The starting design was a 123-residue nanobody directed at an acyl-CoA thioesterase from a Planctomycetota bacterium. It sat against a largely helical patch of the enzyme, making most of its contacts through CDR2 and CDR3. All structures and changes in binding described here were predicted by computation, not measured.

Target sequence: MTSIFEHAVEVRAADIDVLGHVNNVVYVQWMQNAAYAHSAALGWTLERYMELGAGWVARLHQIEYLQPAFEGDRVLVMTWVADMKKVTSTRRYRMVRFDPPLADAQGIIDPAAPERQTVLAVAHTTWAFIDYKRGTPMRIPAEMAKDFPMITDL

Starting nanobody sequence: QVQLQESGGGLVQAGGSLRLSCAASGQTFSDYHMGWFRQAPGKEREFVALILASDGKTYYADSVQGRFTISRDNAETTVYLQMNSLKPEDTAVYYCAAVDSSLAAGPFDTQYWGQGTQVTVSS

Folding the sequences together gives this model.
Amino acid sequence: MTSIFEHAVEVRAADIDVLGHVNNVVYVQWMQNAAYAHSAALGWTLERYMELGAGWVARLHQIEYLQPAFEGDRVLVMTWVADMKKVTSTRRYRMVRFDPPLADAQGIIDPAAPERQTVLAVAHTTWAFIDYKRGTPMRIPAEMAKDFPMITDL
Amino acid sequence: QVQLQESGGGLVQAGGSLRLSCAASGQTFSDYHMGWFRQAPGKEREFVALILASDGKTYYADSVQGRFTISRDNAETTVYLQMNSLKPEDTAVYYCAAVDSSLAAGPFDTQYWGQGTQVTVSS
Repeated sequence: MTSIFEHAVEVRAADIDVLGHVNNVVYVQWMQNAAYAHSAALGWTLERYMELGAGWVARLHQIEYLQPAFEGDRVLVMTWVADMKKVTSTRRYRMVRFDPPLADAQGIIDPAAPERQTVLAVAHTTWAFIDYKRGTPMRIPAEMAKDFPMITDL
Repeated sequence: QVQLQESGGGLVQAGGSLRLSCAASGQTFSDYHMGWFRQAPGKEREFVALILASDGKTYYADSVQGRFTISRDNAETTVYLQMNSLKPEDTAVYYCAAVDSSLAAGPFDTQYWGQGTQVTVSS
């Protein structure tokens, strides 16, 4: 098992812009949902953040859009924590769509062939750890830092 | 998806009370943490109150603690904010908010918003 968290998304009609593909802004929603789902899966829930009086706020998103996505696509948001500093953390993302296997020269698809993954986008977010009452950065608790696995060499 | 509609705002004298309601429609209401935020003219939107989906535990901003009470009725898919001992400083547009309980999104990253209801407290 890797430390990569996977968050499944199905593209809906509401995600599509006038050009017929997923609006670029929707990718940000996918990224934030995946990050929050990852936190919850590790036991760092909204309740726990509220009791702590602090939590993560996105400071910077950087997204590289590589291929369009379309209504009905099955998207997988892969995400992991790349670092944790005193008051910030970098989270990275790879977003893929599942595509059917390619046919051979005779038009035959191997029934045992797995689906392909097409990379739609790669991204990272700088998350700041914020004291809710003061609205200012604070030190990431050690107990939290040890609960989030990191992948530093991807 | 969830759609939220606030009601119950209005003009009230300082020291008075008001009860806001937020009707939710769409997906399963019981899966959402529900909250209230407010925005006074020229100020940023601020957290007021939160009630968890899981056990109904409540949280309040310091400025309203002891005066405001959040509650929810899952059968009526409605969240309420009872506001007592109102002050002119409570004047704001009040927004209902919802967060999918499977997410750890905090008060600064609320997922769904209503259109808002105006509360005006006169001195």

Residues are numbered sequentially along each chain, not by an antibody scheme. Binder His33 in CDR1, framework Phe47, and Leu50 and Tyr59 in CDR2 gathered around the target's helical Leu46 and Met50. Binder Leu52, Asp55 and Lys57 faced the acidic side of that helix, at target Glu47 and Glu51, while framework Asp62 paired with target Lys133. CDR3 lay across the helix bearing target Tyr36 and reached loop residue Tyr132. Each variant was made from the best design so far, the incumbent, and compared with it.

Predicted binding to the target after p.Phe108Leu was about unchanged. Binder Phe108, in CDR3, had rested against target Tyr132, and leucine kept that contact while also reaching target Val57. An aromatic ring therefore seemed unnecessary for this hydrophobic contact. The starting design remained the incumbent.

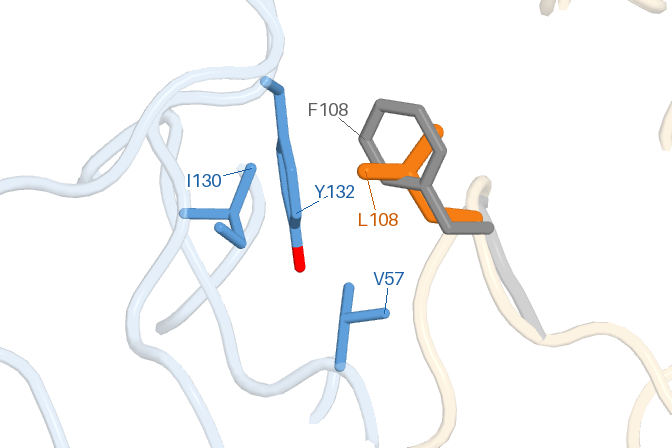
Binder p.Phe108Leu near target Val57, Ile130 and Tyr132, with the old side chain in gray, the new one in orange and target residues in blue. Throughout, dashed lines are the polar contacts of just the one model drawn; the text counts only contacts that most of the models share.

With p.Lys57Ser in CDR2, predicted affinity worsened greatly. Binder Lys57 had formed salt bridges with target Glu47 and Glu51, whereas the serine variant could not be placed reliably on the target. Serine is short and uncharged, so the likely cause was the loss of a positive charge able to reach these carboxylates. Lys57 was retained.

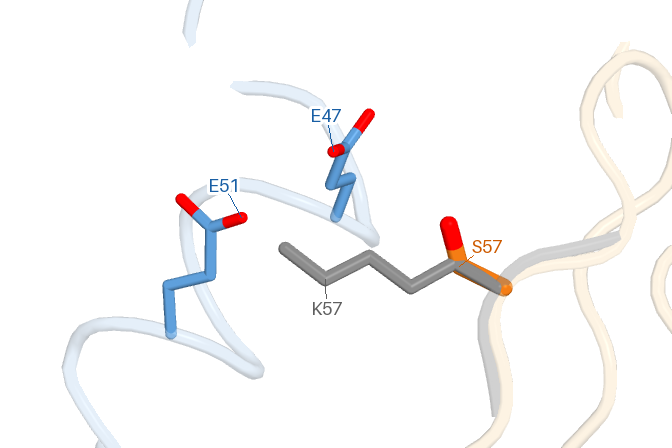
Binder p.Lys57Ser near target Glu47 and Glu51, with the variant laid onto the earlier design's pose.

Against the incumbent, p.Asp55Asn was predicted to win on binding. Binder Asp55, in CDR2, had held a negative charge close to target Glu47, and asparagine formed a hydrogen bond with that residue instead. The amide is nearly the same size as the carboxylate, so it probably turned a repulsion into an attraction with little disturbance. This variant became the incumbent.

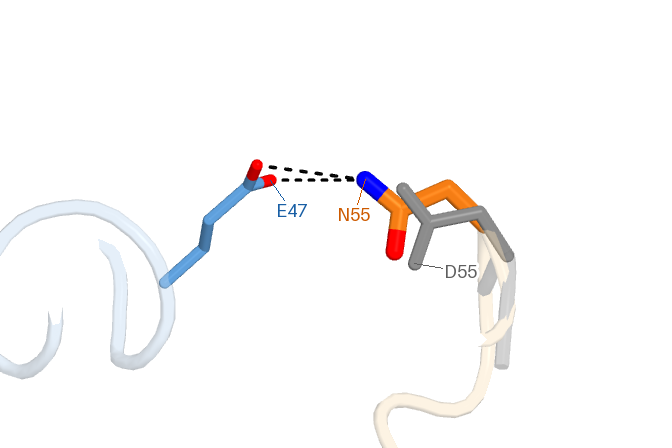
Binder p.Asp55Asn beside target Glu47.

The pair p.Leu52Tyr + p.Phe108Tyr produced far looser binding in the model. In the incumbent, binder Leu52 in CDR2 lay against target Leu46 and Glu47, and binder Phe108 against target Val57 and Tyr132. The variant had no dependable pose. A bulky ring at 52 or an added hydroxyl at 108 might have been hard to accommodate, but their effects could not be separated, and neither was kept.

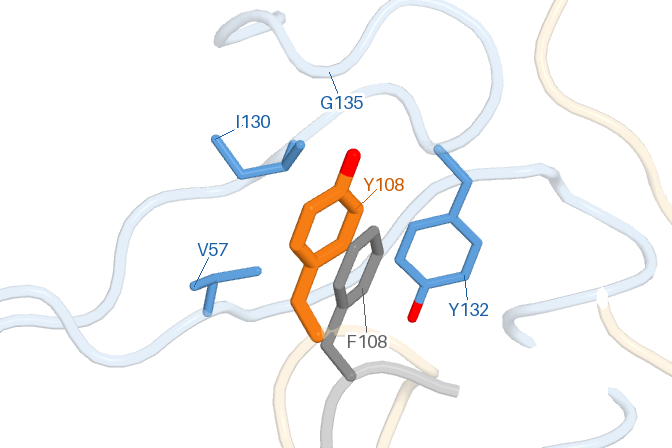
Binder p.Phe108Tyr near target Val57, Ile130, Tyr132 and Gly135.

Modelling placed p.Met34Val + p.Thr110Phe above the incumbent. Binder position 34, in CDR1, made no lasting target contact with either side chain. In CDR3, Thr110 had likewise made none, but Phe110 settled against target Leu46, while binder Phe108 lost its contacts with target Val57 and Tyr132. Extra hydrophobic cover for Leu46 was a plausible source of the gain, although an indirect contribution from Val34 could not be excluded. Both substitutions were carried forward.

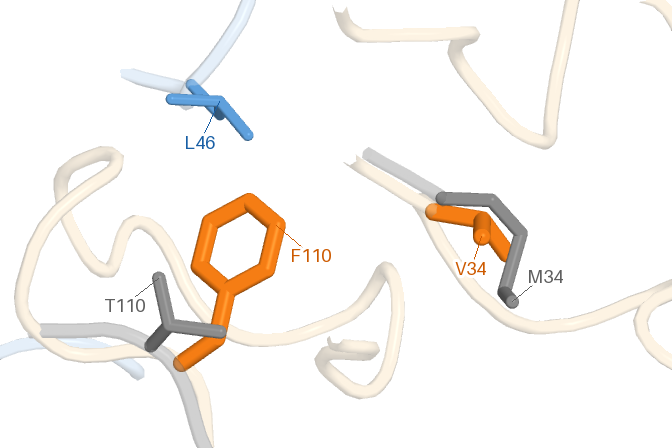
Binder p.Thr110Phe and p.Met34Val, shown with target Leu46.

Computed binding after p.Leu50Val was sharply reduced. Binder Leu50, in CDR2, had bridged target Leu46 and Met50, whereas valine only grazed Met50. Valine is also hydrophobic but is one carbon shorter, which suggested that this position needed enough reach to fill the space against the helix. Leu50 stayed.

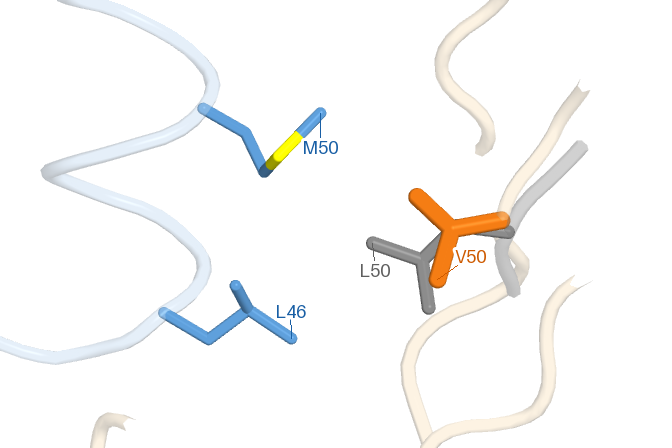
Binder p.Leu50Val near target Leu46 and Met50.

For p.Tyr59Leu, also in CDR2, expected affinity was much worse. Binder Tyr59 had lain against target Met50 and Glu51 and hydrogen-bonded to Glu51. Leucine instead touched target Gly53 and Lys133, and the pose shifted. Binder His33 and Leu52 gained contact with target Met50, and Leu52 with Glu51, but Phe47 left Met50 and both Leu50 and Leu52 left target Leu46. Tyrosine's broad ring and hydroxyl apparently helped hold the binder in register, and the substitution was rejected.

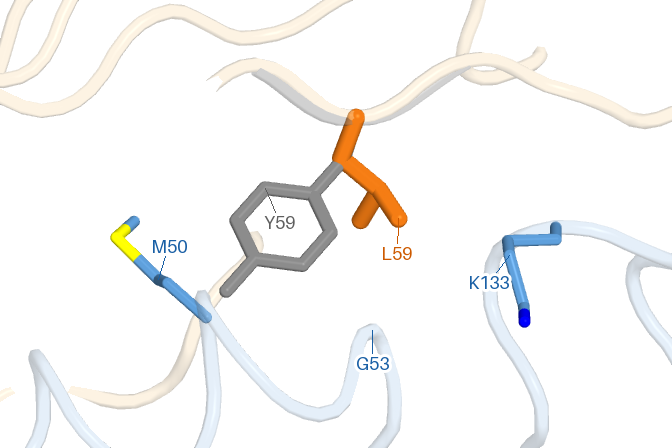
Binder p.Tyr59Leu near target Met50, Gly53 and Lys133, with the old binder laid onto the new pose.

Compared with the incumbent, p.Asp109Ile was predicted to lose by a wide margin. Binder Asp109, in CDR3, had both touched and hydrogen-bonded to target Tyr36. Isoleucine contacted target Gln32 and Tyr36, but its side chain cannot form a hydrogen bond. Binder Leu103, Ala104 and Phe110 also lost contact with target Ala37, Tyr49 and Leu46, respectively, suggesting that the change had unsettled the loop. Asp109 was retained.

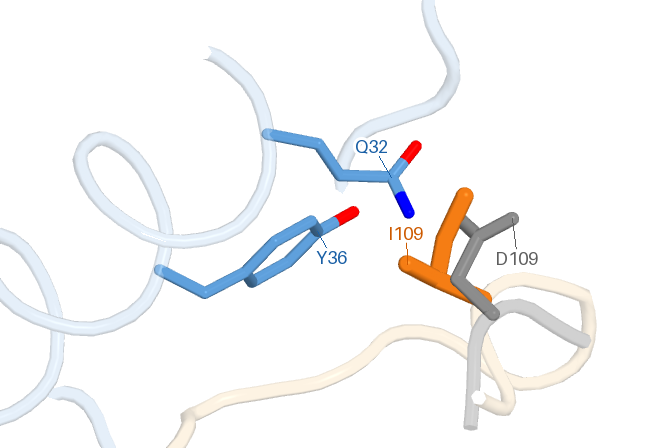
Binder p.Asp109Ile near target Gln32 and Tyr36.

The combination p.Leu52Tyr + p.Gly106Ile gave much looser predicted binding. Binder Leu52 had contacted target Leu46 and Glu47, and Gly106 in CDR3 had just brushed target Tyr36, Leu46 and Tyr132. No reliable placement emerged for the variant. Both substitutions added bulk close to the target, so crowding was plausible at either site. Tyr52 had now appeared in two unfavorable pairs, though never alone, and the incumbent stood.

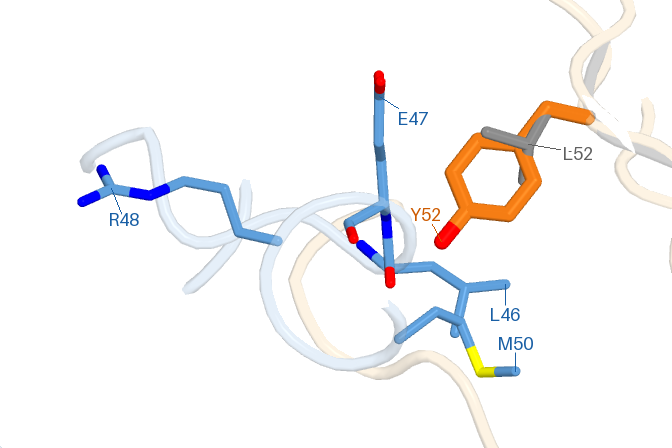
Binder p.Leu52Tyr near target Leu46, Glu47, Arg48 and Met50, with the variant laid onto the earlier design's pose.

Modelling of p.Lys57Ser, this time in the background carrying Val34, Asn55 and Phe110, placed it far below the incumbent. Here binder Lys57 formed a salt bridge with target Glu51, and serine made no persistent contact. The positive charge thus appeared to matter even after the neighboring Asp55 had been neutralized. Lysine was again kept.

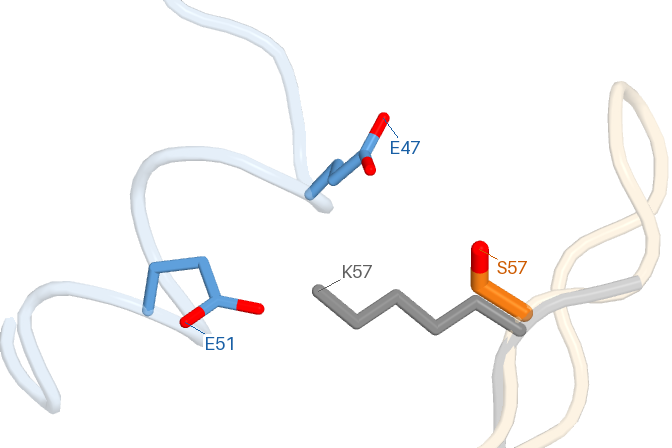
Binder p.Lys57Ser near target Glu47 and Glu51.

Predicted binding after p.Asp109Glu fell steeply. Glutamate preserved the charge and still touched target Tyr36, but it lacked the hydrogen bond made by binder Asp109. The extra methylene probably put the carboxylate out of position, implying that charge alone was insufficient. The substitution was not adopted.

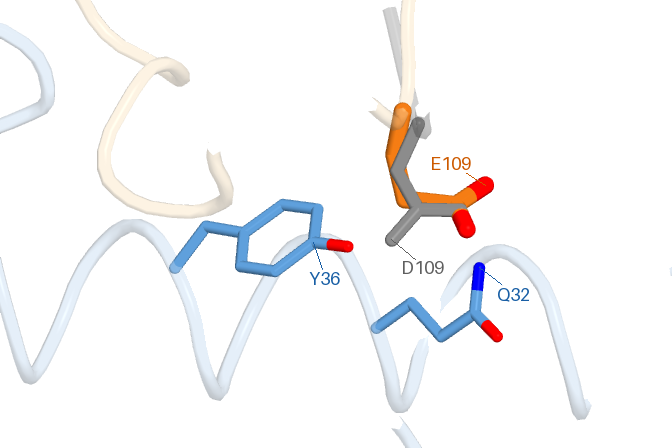
Binder p.Asp109Glu near target Gln32 and Tyr36.

With p.Leu52Arg, computed affinity worsened greatly. The contacts of binder Leu52 with target Leu46 and Glu47 gave way to a complex that could not be modelled with confidence. Although arginine might seem a natural partner for Glu47, its long, charged side chain may have fitted poorly beside the hydrophobic Leu46. Leucine remained.

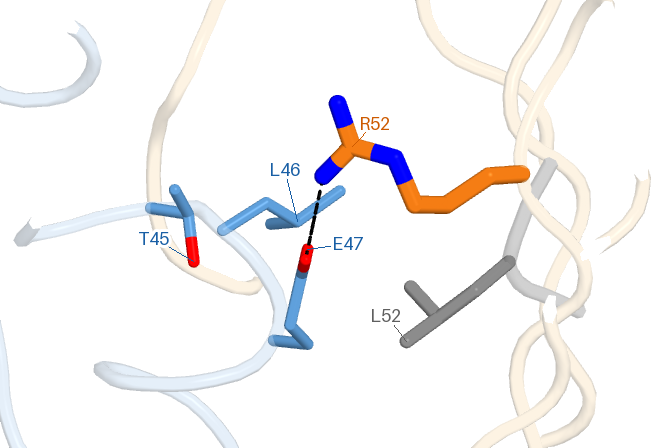
Binder p.Leu52Arg near target Thr45, Leu46 and Glu47.

Against the incumbent, p.Asp109Met was expected to lose heavily. Like isoleucine, methionine contacted target Gln32 and Tyr36 without hydrogen-bonding to the tyrosine. Branched, flexible and acidic replacements had now all lost that bond and all fared badly, consistent with a need for aspartate's short polar geometry. The incumbent was unchanged.

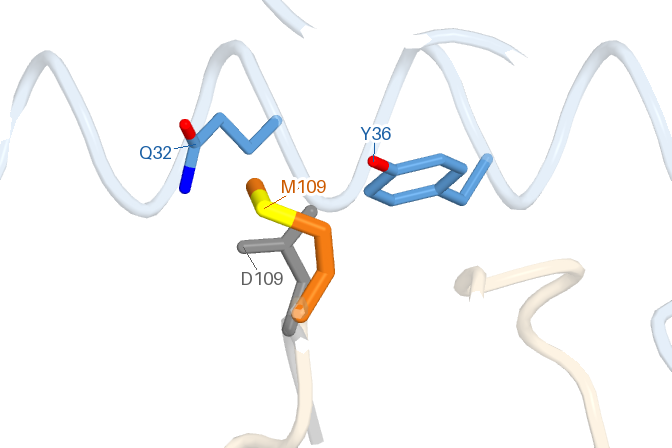
Binder p.Asp109Met near target Gln32 and Tyr36.

The CDR3 pair p.Leu103Phe + p.Ala104Lys produced far weaker modelled binding. Binder Leu103 had nestled against target Asn33, Tyr36 and Ala37. Binder Ala104 had made a backbone-to-backbone hydrogen bond with target Tyr36 and fitted among Ala40, Thr45 and Tyr49. The variant yielded no trustworthy pose. Such close approach to the helix probably left little room for larger side chains, but neither substitution could be singled out, and both were dropped.

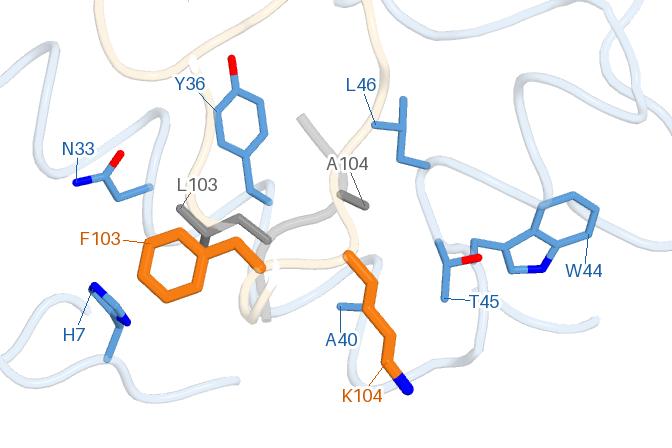
Binder p.Leu103Phe and p.Ala104Lys near target Asn33, Tyr36, Ala40, Trp44, Thr45 and Leu46.

The computation placed p.Val99Ile above the incumbent. Binder position 99, at the start of CDR3, had no stable target contact before or after, so direct contacts did not explain the result. Elsewhere, binder Gln111 came to rest against target Gln29 and hydrogen-bonded to Asn33, while binder Asp109 no longer packed against target Tyr36. The slightly larger side chain may have adjusted the loop from within. This variant became the incumbent.

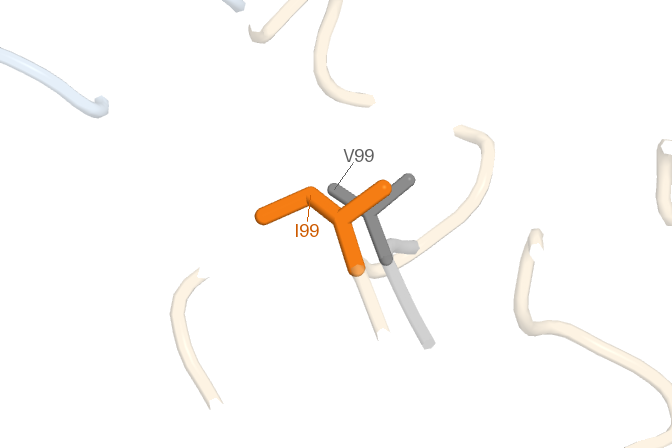
Binder p.Val99Ile, with no target residue close enough to be drawn.

Predicted binding after p.Gly106Met was greatly reduced. Binder Gly106 had only skimmed target Leu46 and Tyr132, whereas methionine reached target Tyr49, Gly55 and Trp56. Binder Ala104 gained contact with target Ser39 and Asp109 packed against Tyr36 again, but binder Gln111 lost its interactions with target Gln29 and Asn33. The added side chain may have displaced CDR3 or restricted a backbone shape that glycine allows. Gly106 was kept.

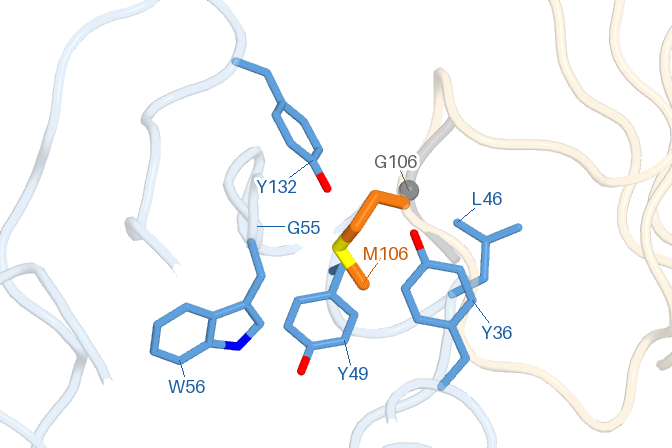
Binder p.Gly106Met near target Tyr36, Leu46, Tyr49, Gly55, Trp56 and Tyr132.

For p.Tyr59Asp, expected affinity was much worse. Aspartate kept contact with target Met50 but lost tyrosine's packing and hydrogen bond with Glu51, instead hydrogen-bonding to target Tyr132 and forming a salt bridge with Lys133. The pose shifted: binder Asp62 lost its own salt bridge with Lys133, Phe47 moved from target Met50 to Tyr132, and Leu103 left target Tyr36. New contacts from binder Leu52 to Met50 and Ile99 to Tyr36 evidently did not compensate. As with leucine, removing the tyrosine seemed to cost the binder its register, and the incumbent stood.

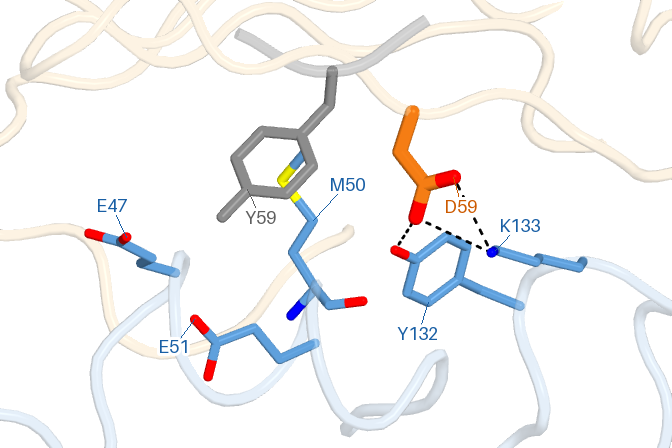
Binder p.Tyr59Asp near target Glu47, Met50, Glu51, Tyr132 and Lys133.

The best design overall carried p.Met34Val + p.Asp55Asn + p.Val99Ile + p.Thr110Phe. It was predicted to bind far better than the starting design, and its interface was modelled with confidence.

Final nanobody sequence: QVQLQESGGGLVQAGGSLRLSCAASGQTFSDYHVGWFRQAPGKEREFVALILASNGKTYYADSVQGRFTISRDNAETTVYLQMNSLKPEDTAVYYCAAIDSSLAAGPFDFQYWGQGTQVTVSS

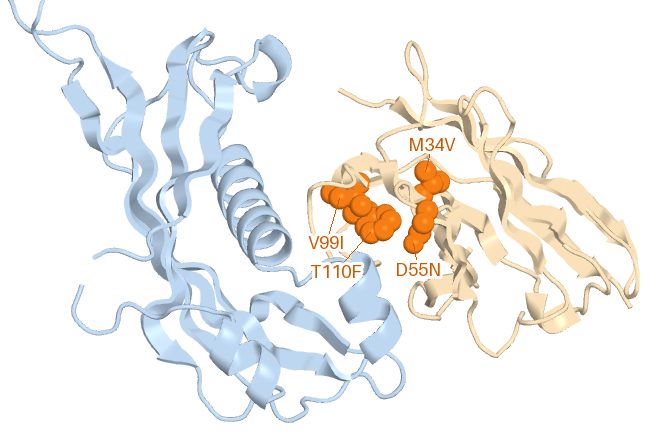
The whole final complex, with the target in pale blue, the binder in pale orange and side chains that differ from the start as orange spheres.

Taken together, the predictions favored well-fitted hydrophobic cover over target Leu46 and Met50, supplied by binder His33, Phe47, Leu50, Leu52, Tyr59, Pro107 and Phe110, the last introduced only alongside Val34. At target Glu47 and Glu51, they favored a neutral hydrogen-bond donor at binder position 55, a long positive side chain at 57 and tyrosine at 59. Binder Asp62 paired with target Lys133 in the final model.

Along the helix bearing target Tyr36, the favored CDR3 kept Leu103, small residues at 104 and 105, and glycine at 106, with Ile99 apparently helping Gln111 reach target Gln29 and Asn33. Aspartate was preferred at 109 to every replacement tried, although it was no longer a steady contact in the final model, while position 108 tolerated leucine in the starting design. The predictions argued against a negative charge beside target Glu47, shorter side chains at binder positions 50, 57 and 59, and added bulk at 52, 106 or the 103–104 pair, even where a replacement offered new contacts of its own.